# Pairing a nanobody with a strand of CsgC

The starting design is a 119-residue nanobody that lies along a β-strand of its target, the curli assembly protein CsgC from Pseudomonas matsuisoli.

Target sequence: MWLFGAPVMAAEAPRLSVQRLDDGAAEVQVCFARDRSERRYELLVTHRDLNGNRSQSRQRGTVAADGEGCPVQTRIGLKLGATLDVRLRWWQGAEEQPAIEQRLEGQQST

Starting design: QVKLQESGGGLVQPGESLTLSCAVSVRGITFDVLGWYRQAPGKQREMVASISNDGSIKYLDSVKGRFTVSRDNTKNTVKLQMNSLKPEDTAIYYCNAELYPRNNEIEYWGQGTQVTVSS

Modelled complex:
Amino acid sequence: MWLFGAPVMAAEAPRLSVQRLDDGAAEVQVCFARDRSERRYELLVTHRDLNGNRSQSRQRGTVAADGEGCPVQTRIGLKLGATLDVRLRWWQGAEEQPAIEQRLEGQQST
Amino acid sequence: QVKLQESGGGLVQPGESLTLSCAVSVRGITFDVLGWYRQAPGKQREMVASISNDGSIKYLDSVKGRFTVSRDNTKNTVKLQMNSLKPEDTAIYYCNAELYPRNNEIEYWGQGTQVTVSS
């Protein structure tokens, strides 16, 4: 029963895009639709090459209440035999939402 | 793409020295903080040393006076001189780089280099 206004609507999940590019790289993009709530996010990107070398980055930030946009847009090399694991944690206000994950493997052009 | 590559780890006797080096693969970026963390088996990763772009330096208390961190912005490297090594310094040592662009915090990690101090 509503006594004092509309219910708080669940935020739309951000869009995580991990796409292979023509030059043997991948693009990682995270975009948020406009929402009344502040959203927070943590993006963990783990790259492993054929030789077992591992690189990891973590980006954290916020999207203001009533804000929208793509706070992450980055390119990562992805040669044959390498893998890219991407994990996005995000919050609507204080509430952690289900994580979004994507994995991409390198391949030759053509 | 930013990659960090550690080198200089190895097996040494107590009281010996090692120099760790970390090369950062990107040009044209000056990181706000460069540093070293370590993780021993069964323990949480802990900060060992950090050096800010403004020259501020911080050390873990147990390594003060024995370890020295330095950075070279023209080569995009950070080094850790480790003197008077003890068995309790045994760990995987990780290079770390941090940026604080507007509304964001970004950090990068290397894969680590093993330092083992035997008795």
């Amino acid at each position: 029963m509503w006594l004092f206004g509309a219910p708080v609507m669940a935020a739309e999940a951000p869009r995580l895009s991990v796409q292979r590019l023509d030059d043997g790289a991948a693009e990682v993009q995270v975009c948020f639709a406009r929402d009344r709530s502040e959203r927070r996010y943590e993006l963990l990107v783990t790259h492993r090459d054929l030789n077992g070398n591992r690189s990891q980055s973590r980006q954290r930030g916020t999207v203001a209440a009533d804000g929208e946009g793509c706070p992450v847009q980055t390119r990562i090399g992805l040669k044959l035999g390498a893998t890219l694991d991407v994990r996005l944690r995000w919050w609507q206000g204080a509430e952690e939402q289900p994580a979004i994950e994507q994995r991409l493997e390198g391949q030759q052009s053509t | 793409q930013v990659k960090l590559q550690e080198s200089g780890g190895g097996l040494v006797q107590p009281g010996e020295s090692l120099t760790l080096s970390c090369a950062v693969s990107v040009r044209g970026i000056t990181f706000d903080v460069l540093g070293w963390y370590r993780q021993a088996p069964g323990k949480q990763r802990e900060m060992v040393a950090s050096i800010s772009n403004d020259g501020s330096i911080k050390y873990l208390d147990s390594v003060k006076g024995r370890f020295t961190v330095s950075r070279d912005n023209t080569k995009n490297t950070v080094k850790l001189q480790m003197n008077s090594l003890k068995p309790e310094d045994t760990a995987i040592y990780y290079c770390n780089a941090e940026l604080y662009p507007r509304n964001n915090e970004i950090e990068y990690w290397g894969q680590g280099t093993q330092v083992t101090v035997s008795s």

All structures and binding effects here are computed, not measured, and may be mistaken. Numbering is sequential along each chain rather than by an antibody scheme, and residues are the binder's unless assigned to the target.

Glu105 and Glu107 in CDR3 and framework Trp109 form backbone hydrogen bonds with target Arg60, Arg58 and Gln56, respectively. The glutamates also make salt bridges to those arginines, while Ile106 and Tyr108 rest against target Gln59 and Ser57. Each step modifies the template, the best design so far.

## Step 1: Pro101 to Gly

If Pro101 to Gly is tested, it is expected to come out ahead of the starting design. Neither residue holds a target contact, but Asn103 gains a backbone bond to target Thr62, while Asn104 loses its hydrogen bond to target Tyr41. Glycine may free CDR3 to extend the pairing. This variant becomes the template.

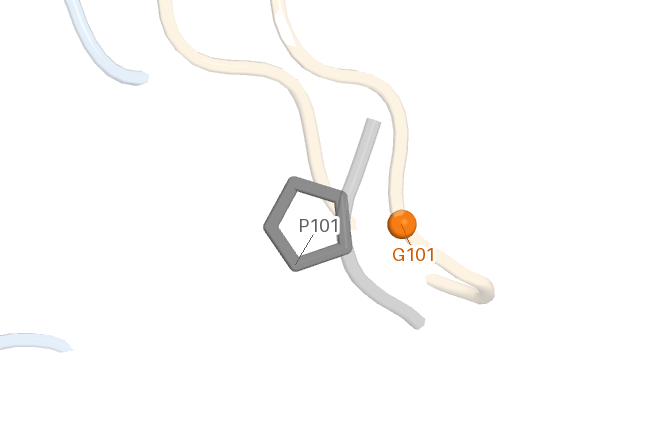
Pro101 to Gly, with old side chains gray and new ones orange; target residues, blue in close-ups, are too distant to appear here. Each close-up shows one of several predicted models, with close polar atoms joined by dashes; the description keeps to bonds found in a majority of the models.

## Step 2: Val33 to Ile, Asn103 to Gly

Our model suggests that this pair hinders recognition of the target. Position 33 in CDR1 has no lasting contact either way. Gly103 only grazes the target and loses the backbone bond to its Thr62, though either substitution could be responsible.

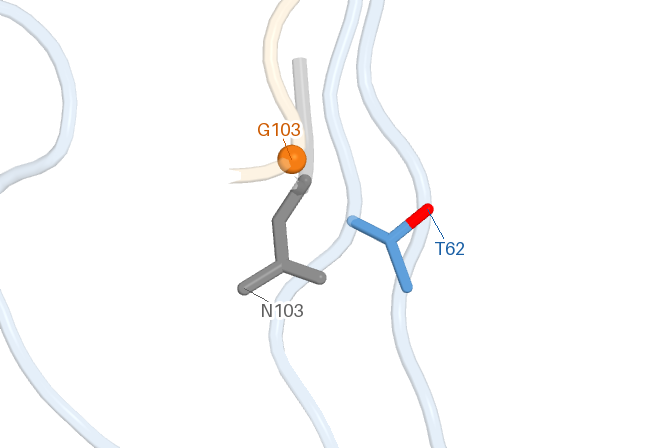
Asn103 to Gly beside target Thr62.

## Step 3: Asn103 to Gly

Taken alone, the Asn103 to Gly variant is predicted to bind less tightly than the template. The bond to target Thr62 survives and Asn104 regains its bond to target Tyr41, so the contacts do not explain the decline.

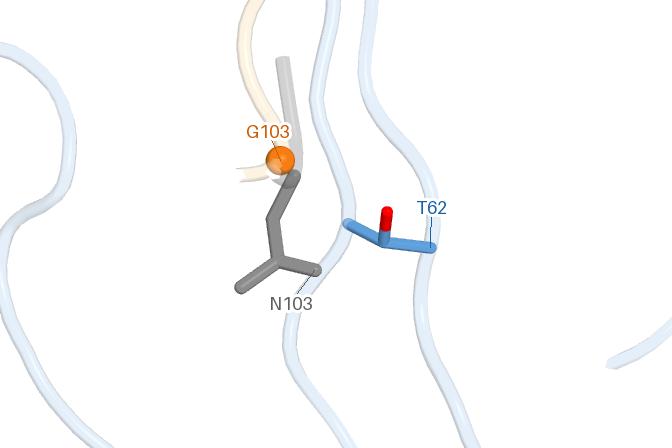
Asn103 to Gly, with target Thr62.

## Step 4: Asn104 to Pro, Ile106 to Arg

This variant is predicted to bind far worse. In the template, Asn104 skims the target and Ile106 leans on its Gln59; the variant cannot be placed reliably. Proline may distort the pairing strand, or arginine may be repelled by the target's arginines.

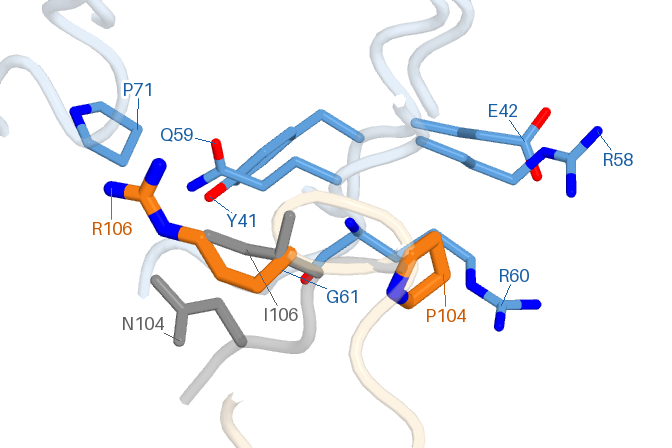
Asn104 to Pro and Ile106 to Arg, overlaid on the earlier pose near target Tyr41 and Arg58 through Gly61.

## Step 5: Asn103 to Ser, Tyr108 to Ser

If tested, the two serines are expected to fall far behind the template. The original residues bond to target Thr62 and cover target Ser57, respectively. No dependable pose emerges afterward, leaving the cause unresolved.

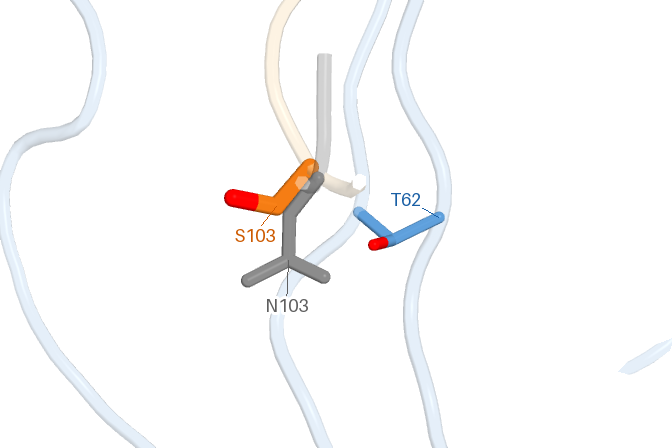
Asn103 to Ser beside target Thr62.

## Step 6: Arg27 to His, Asp54 to Gly, Asn104 to Tyr

Our model suggests that these substitutions enhance recognition. Positions 27 in CDR1 and 54 in CDR2 make no stable contact, and Tyr104 brushes the same target residues as asparagine did. The contacts offer no clear explanation. All three substitutions enter the template.

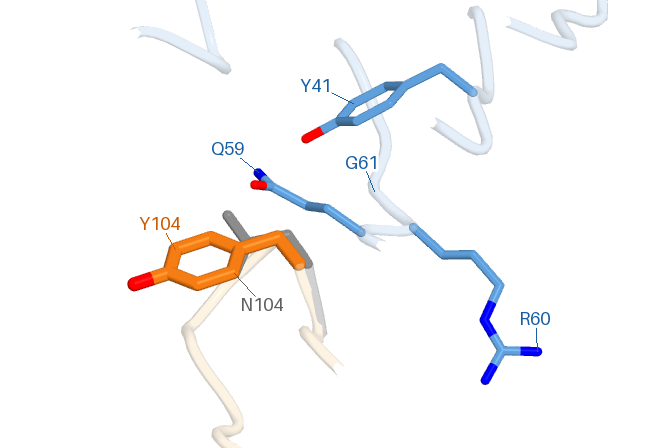
Asn104 to Tyr near target Tyr41, Gln59, Arg60 and Gly61.

## Step 7: Asn103 to Tyr

On its own, Asn103 to Tyr is expected to loosen binding. The backbone bond to target Thr62 remains, but Glu105 stops packing against target Arg60, and framework Gln111 loses a hydrogen bond to target Asn53. The larger ring may disturb the fit indirectly.

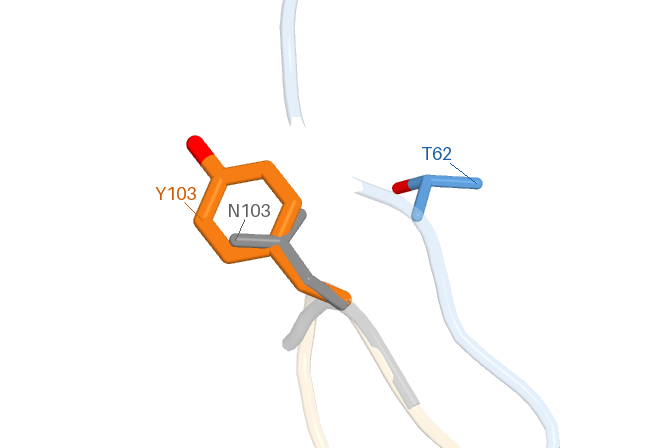
Asn103 to Tyr beside target Thr62.

## Step 8: Tyr104 to Asn, Ile106 to Pro, Tyr108 to Leu

This variant binds far worse in the prediction. Ile106 and Tyr108 previously lay against target Gln59 and Ser57; now the pose is uncertain. Proline, which lacks a backbone NH and fits strands poorly, is a plausible but unproven cause.

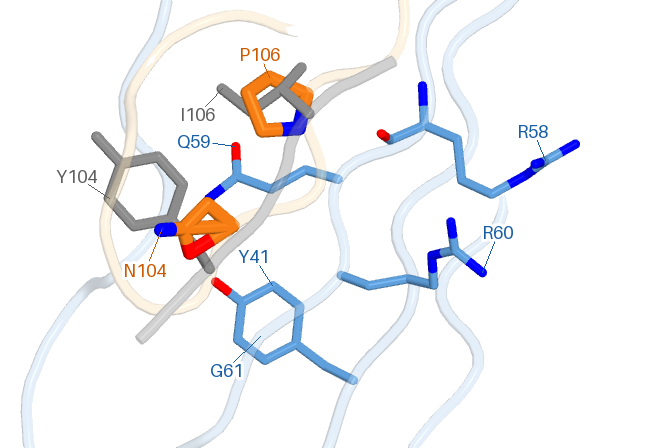
Tyr104 to Asn and Ile106 to Pro, overlaid on the earlier pose near target Tyr41 and Arg58 through Gly61.

## Step 9: Asn103 to Ile, Glu107 to Phe

In a test, this pair would be expected to finish behind the template. The pairing slips by two residues: position 103 moves from target Thr62 to Arg60, and position 107 from target Arg58 to Gln56. Phenylalanine cannot form glutamate's salt bridges, which may help set the register.

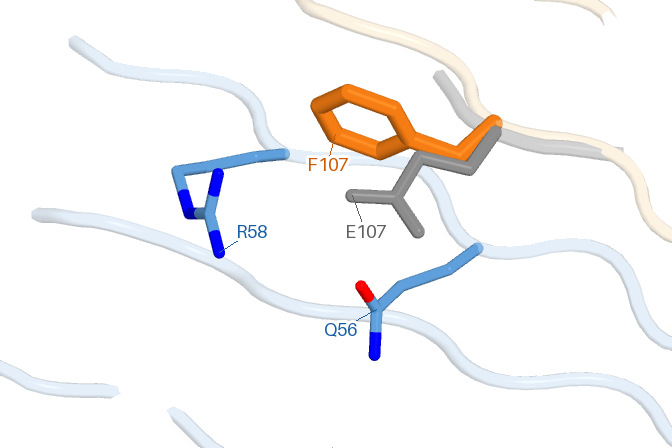
Glu107 to Phe near target Gln56 and Arg58, with the old binder overlaid on the new pose.

## Step 10: Asn103 to Gln, Tyr104 to Gly, Glu107 to Asp

Our model suggests that this combination greatly hinders recognition. Gln103 loses the backbone bond to target Thr62, and position 104 remains peripheral. Asp107 keeps its bonds to target Arg58 but lacks the salt bridge to target Arg60, perhaps because it is shorter.

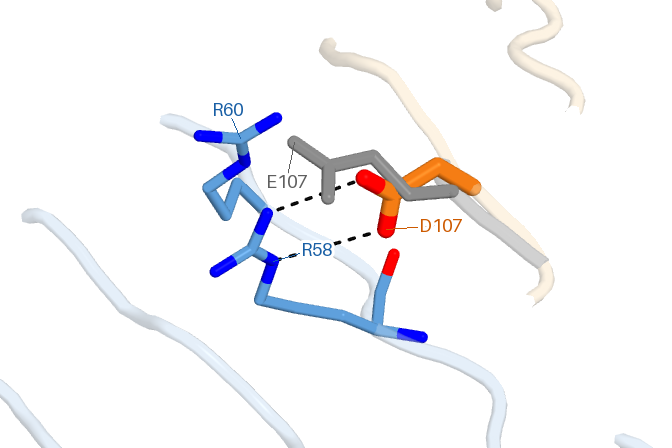
Glu107 to Asp with target Arg58 and Arg60.

## Step 11: Asn103 to Gly

By itself, Asn103 to Gly is now expected to bind about as tightly as the template. Both residues pair with target Thr62. The contrast with step 3 suggests that the surrounding sequence matters. The template keeps Asn103.

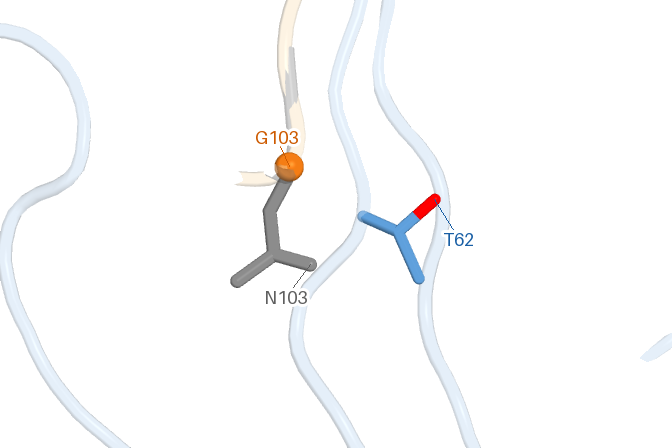
Asn103 to Gly next to target Thr62.

## Step 12: Asn103 to His, Glu107 to Tyr, Tyr108 to Asp

This variant is computed to bind far worse. The replaced residues engaged target Thr62, Arg58, Arg60 and Ser57, and their successors find no convincing placement. Removing the negative charge opposite the arginines may contribute.

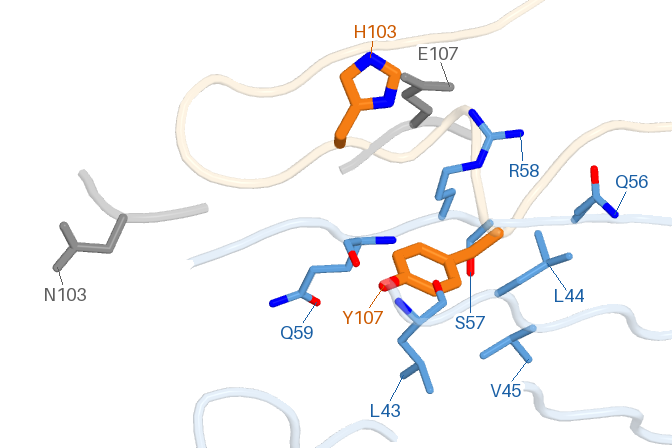
Glu107 to Tyr and Asn103 to His, overlaid on the earlier pose near target Leu43 through Val45 and Gln56 through Gln59.

## Step 13: Phe31 to Ile, Tyr108 to Gly

If tested, this pair is predicted to outperform the template. Position 31 in CDR1 makes no lasting contact. Gly108 only grazes target Ser57, while framework Gln1 leaves target Ile76 and Gly77 to pack against target Val45 and Ser57, hydrogen-bonding to the serine. Removing the ring may make room for Gln1. A close approach of like charges, Arg45 and target Arg54, also disappears. Both substitutions are kept.

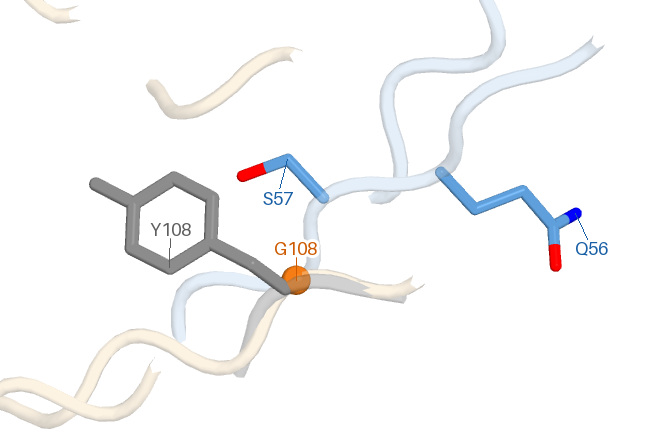
Tyr108 to Gly beside target Gln56 and Ser57.

## Step 14: Glu105 to Asp, Ile106 to Asp, Gly108 to Asn

Our model suggests that these substitutions severely impair recognition. No trustworthy pose remains. Aspartate may reach target Arg60 less easily at 105 and cover target Gln59 poorly at 106, while Asn108 might crowd the space near target Ser57.

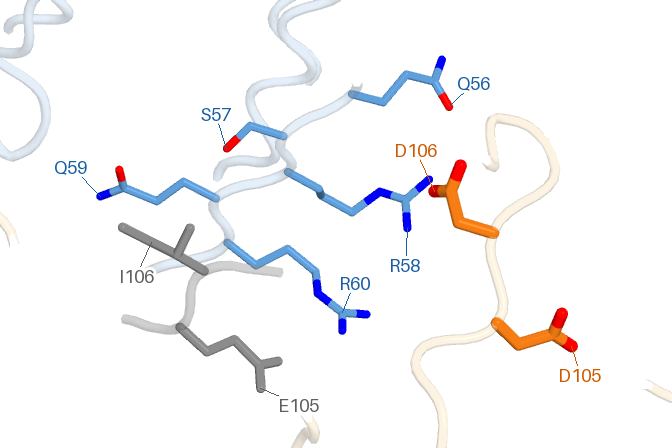
Glu105 to Asp and Ile106 to Asp, overlaid on the earlier pose near target Gln56 through Arg60.

## Step 15: Ser56 to Arg

Taken alone, Ser56 to Arg may well leave predicted binding unchanged. This CDR2 position engages the target with neither side chain, which probably explains its tolerance. The template keeps serine.

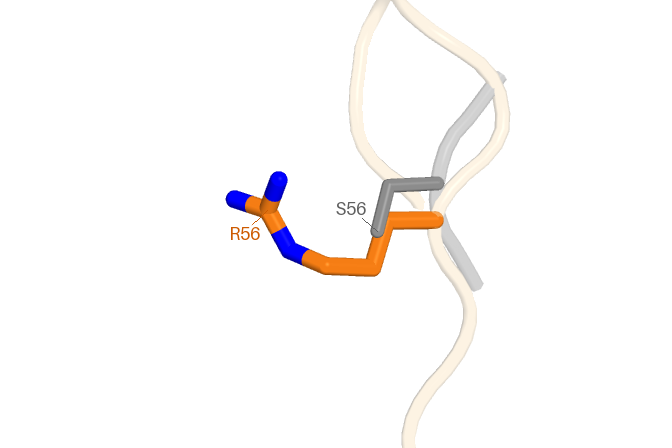
Ser56 to Arg, with no target residue near enough to draw.

## Step 16: Asn103 to Asp, Tyr104 to Ile, Glu107 to Asp

This variant is predicted to bind far worse. The register slips again, pairing Asp103 with target Arg60 and Asp107 with target Gln56. Tyr104 rests on target Gln59 in this template, whereas isoleucine merely brushes it. Aspartate's low strand propensity may contribute.

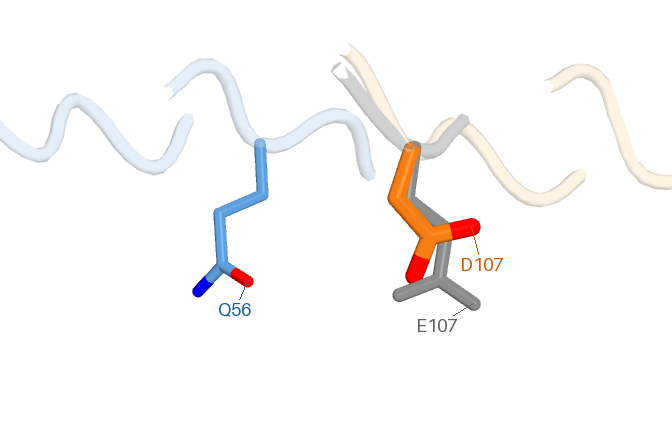
Glu107 to Asp near target Gln56, with the old binder overlaid on the new pose.

## The final design

The best design comes from step 13: QVKLQESGGGLVQPGESLTLSCAVSVHGITIDVLGWYRQAPGKQREMVASISNGGSIKYLDSVKGRFTVSRDNTKNTVKLQMNSLKPEDTAIYYCNAELYGRNYEIEGWGQGTQVTVSS

It carries Arg27 to His, Phe31 to Ile, Asp54 to Gly, Pro101 to Gly, Asn104 to Tyr and Tyr108 to Gly. It is predicted to bind far better than the start, with moderate confidence in the interface. In the final structure, the first five framework residues all contact the target, and His27 lies against target Arg75.

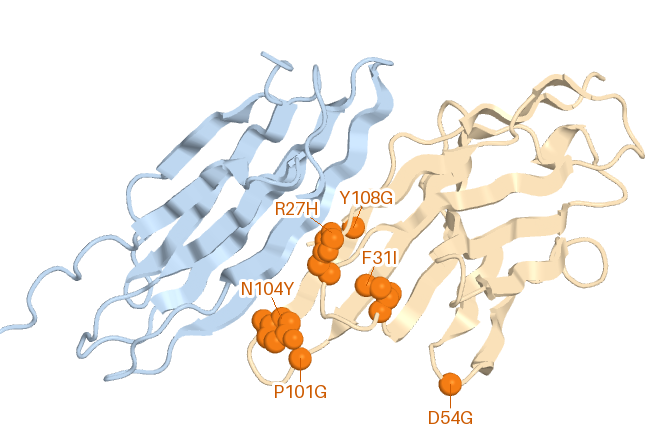
The final complex, with the target pale blue, the binder pale orange and substituted side chains as orange spheres.

## What this target wants

The predictions favor an extended strand in which Asn103, Glu105, Glu107, Trp109 and Gln111 pair through their backbones with target Thr62, Arg60, Arg58, Gln56 and Arg54. They favor glutamates opposite Arg60 and Arg58 of the target, although only Glu105 retains a salt bridge at the end, and Tyr104 and Ile106 against target Gln59. Glycine suits position 101 and, alongside Ile31, position 108. At 103, no tested replacement beats asparagine.

The predictions disfavor variants with proline in the pairing segment, charge at 106, aspartate in place of either glutamate, or an aromatic ring at 107. These warnings come from combined substitutions, so each individual effect remains an inference.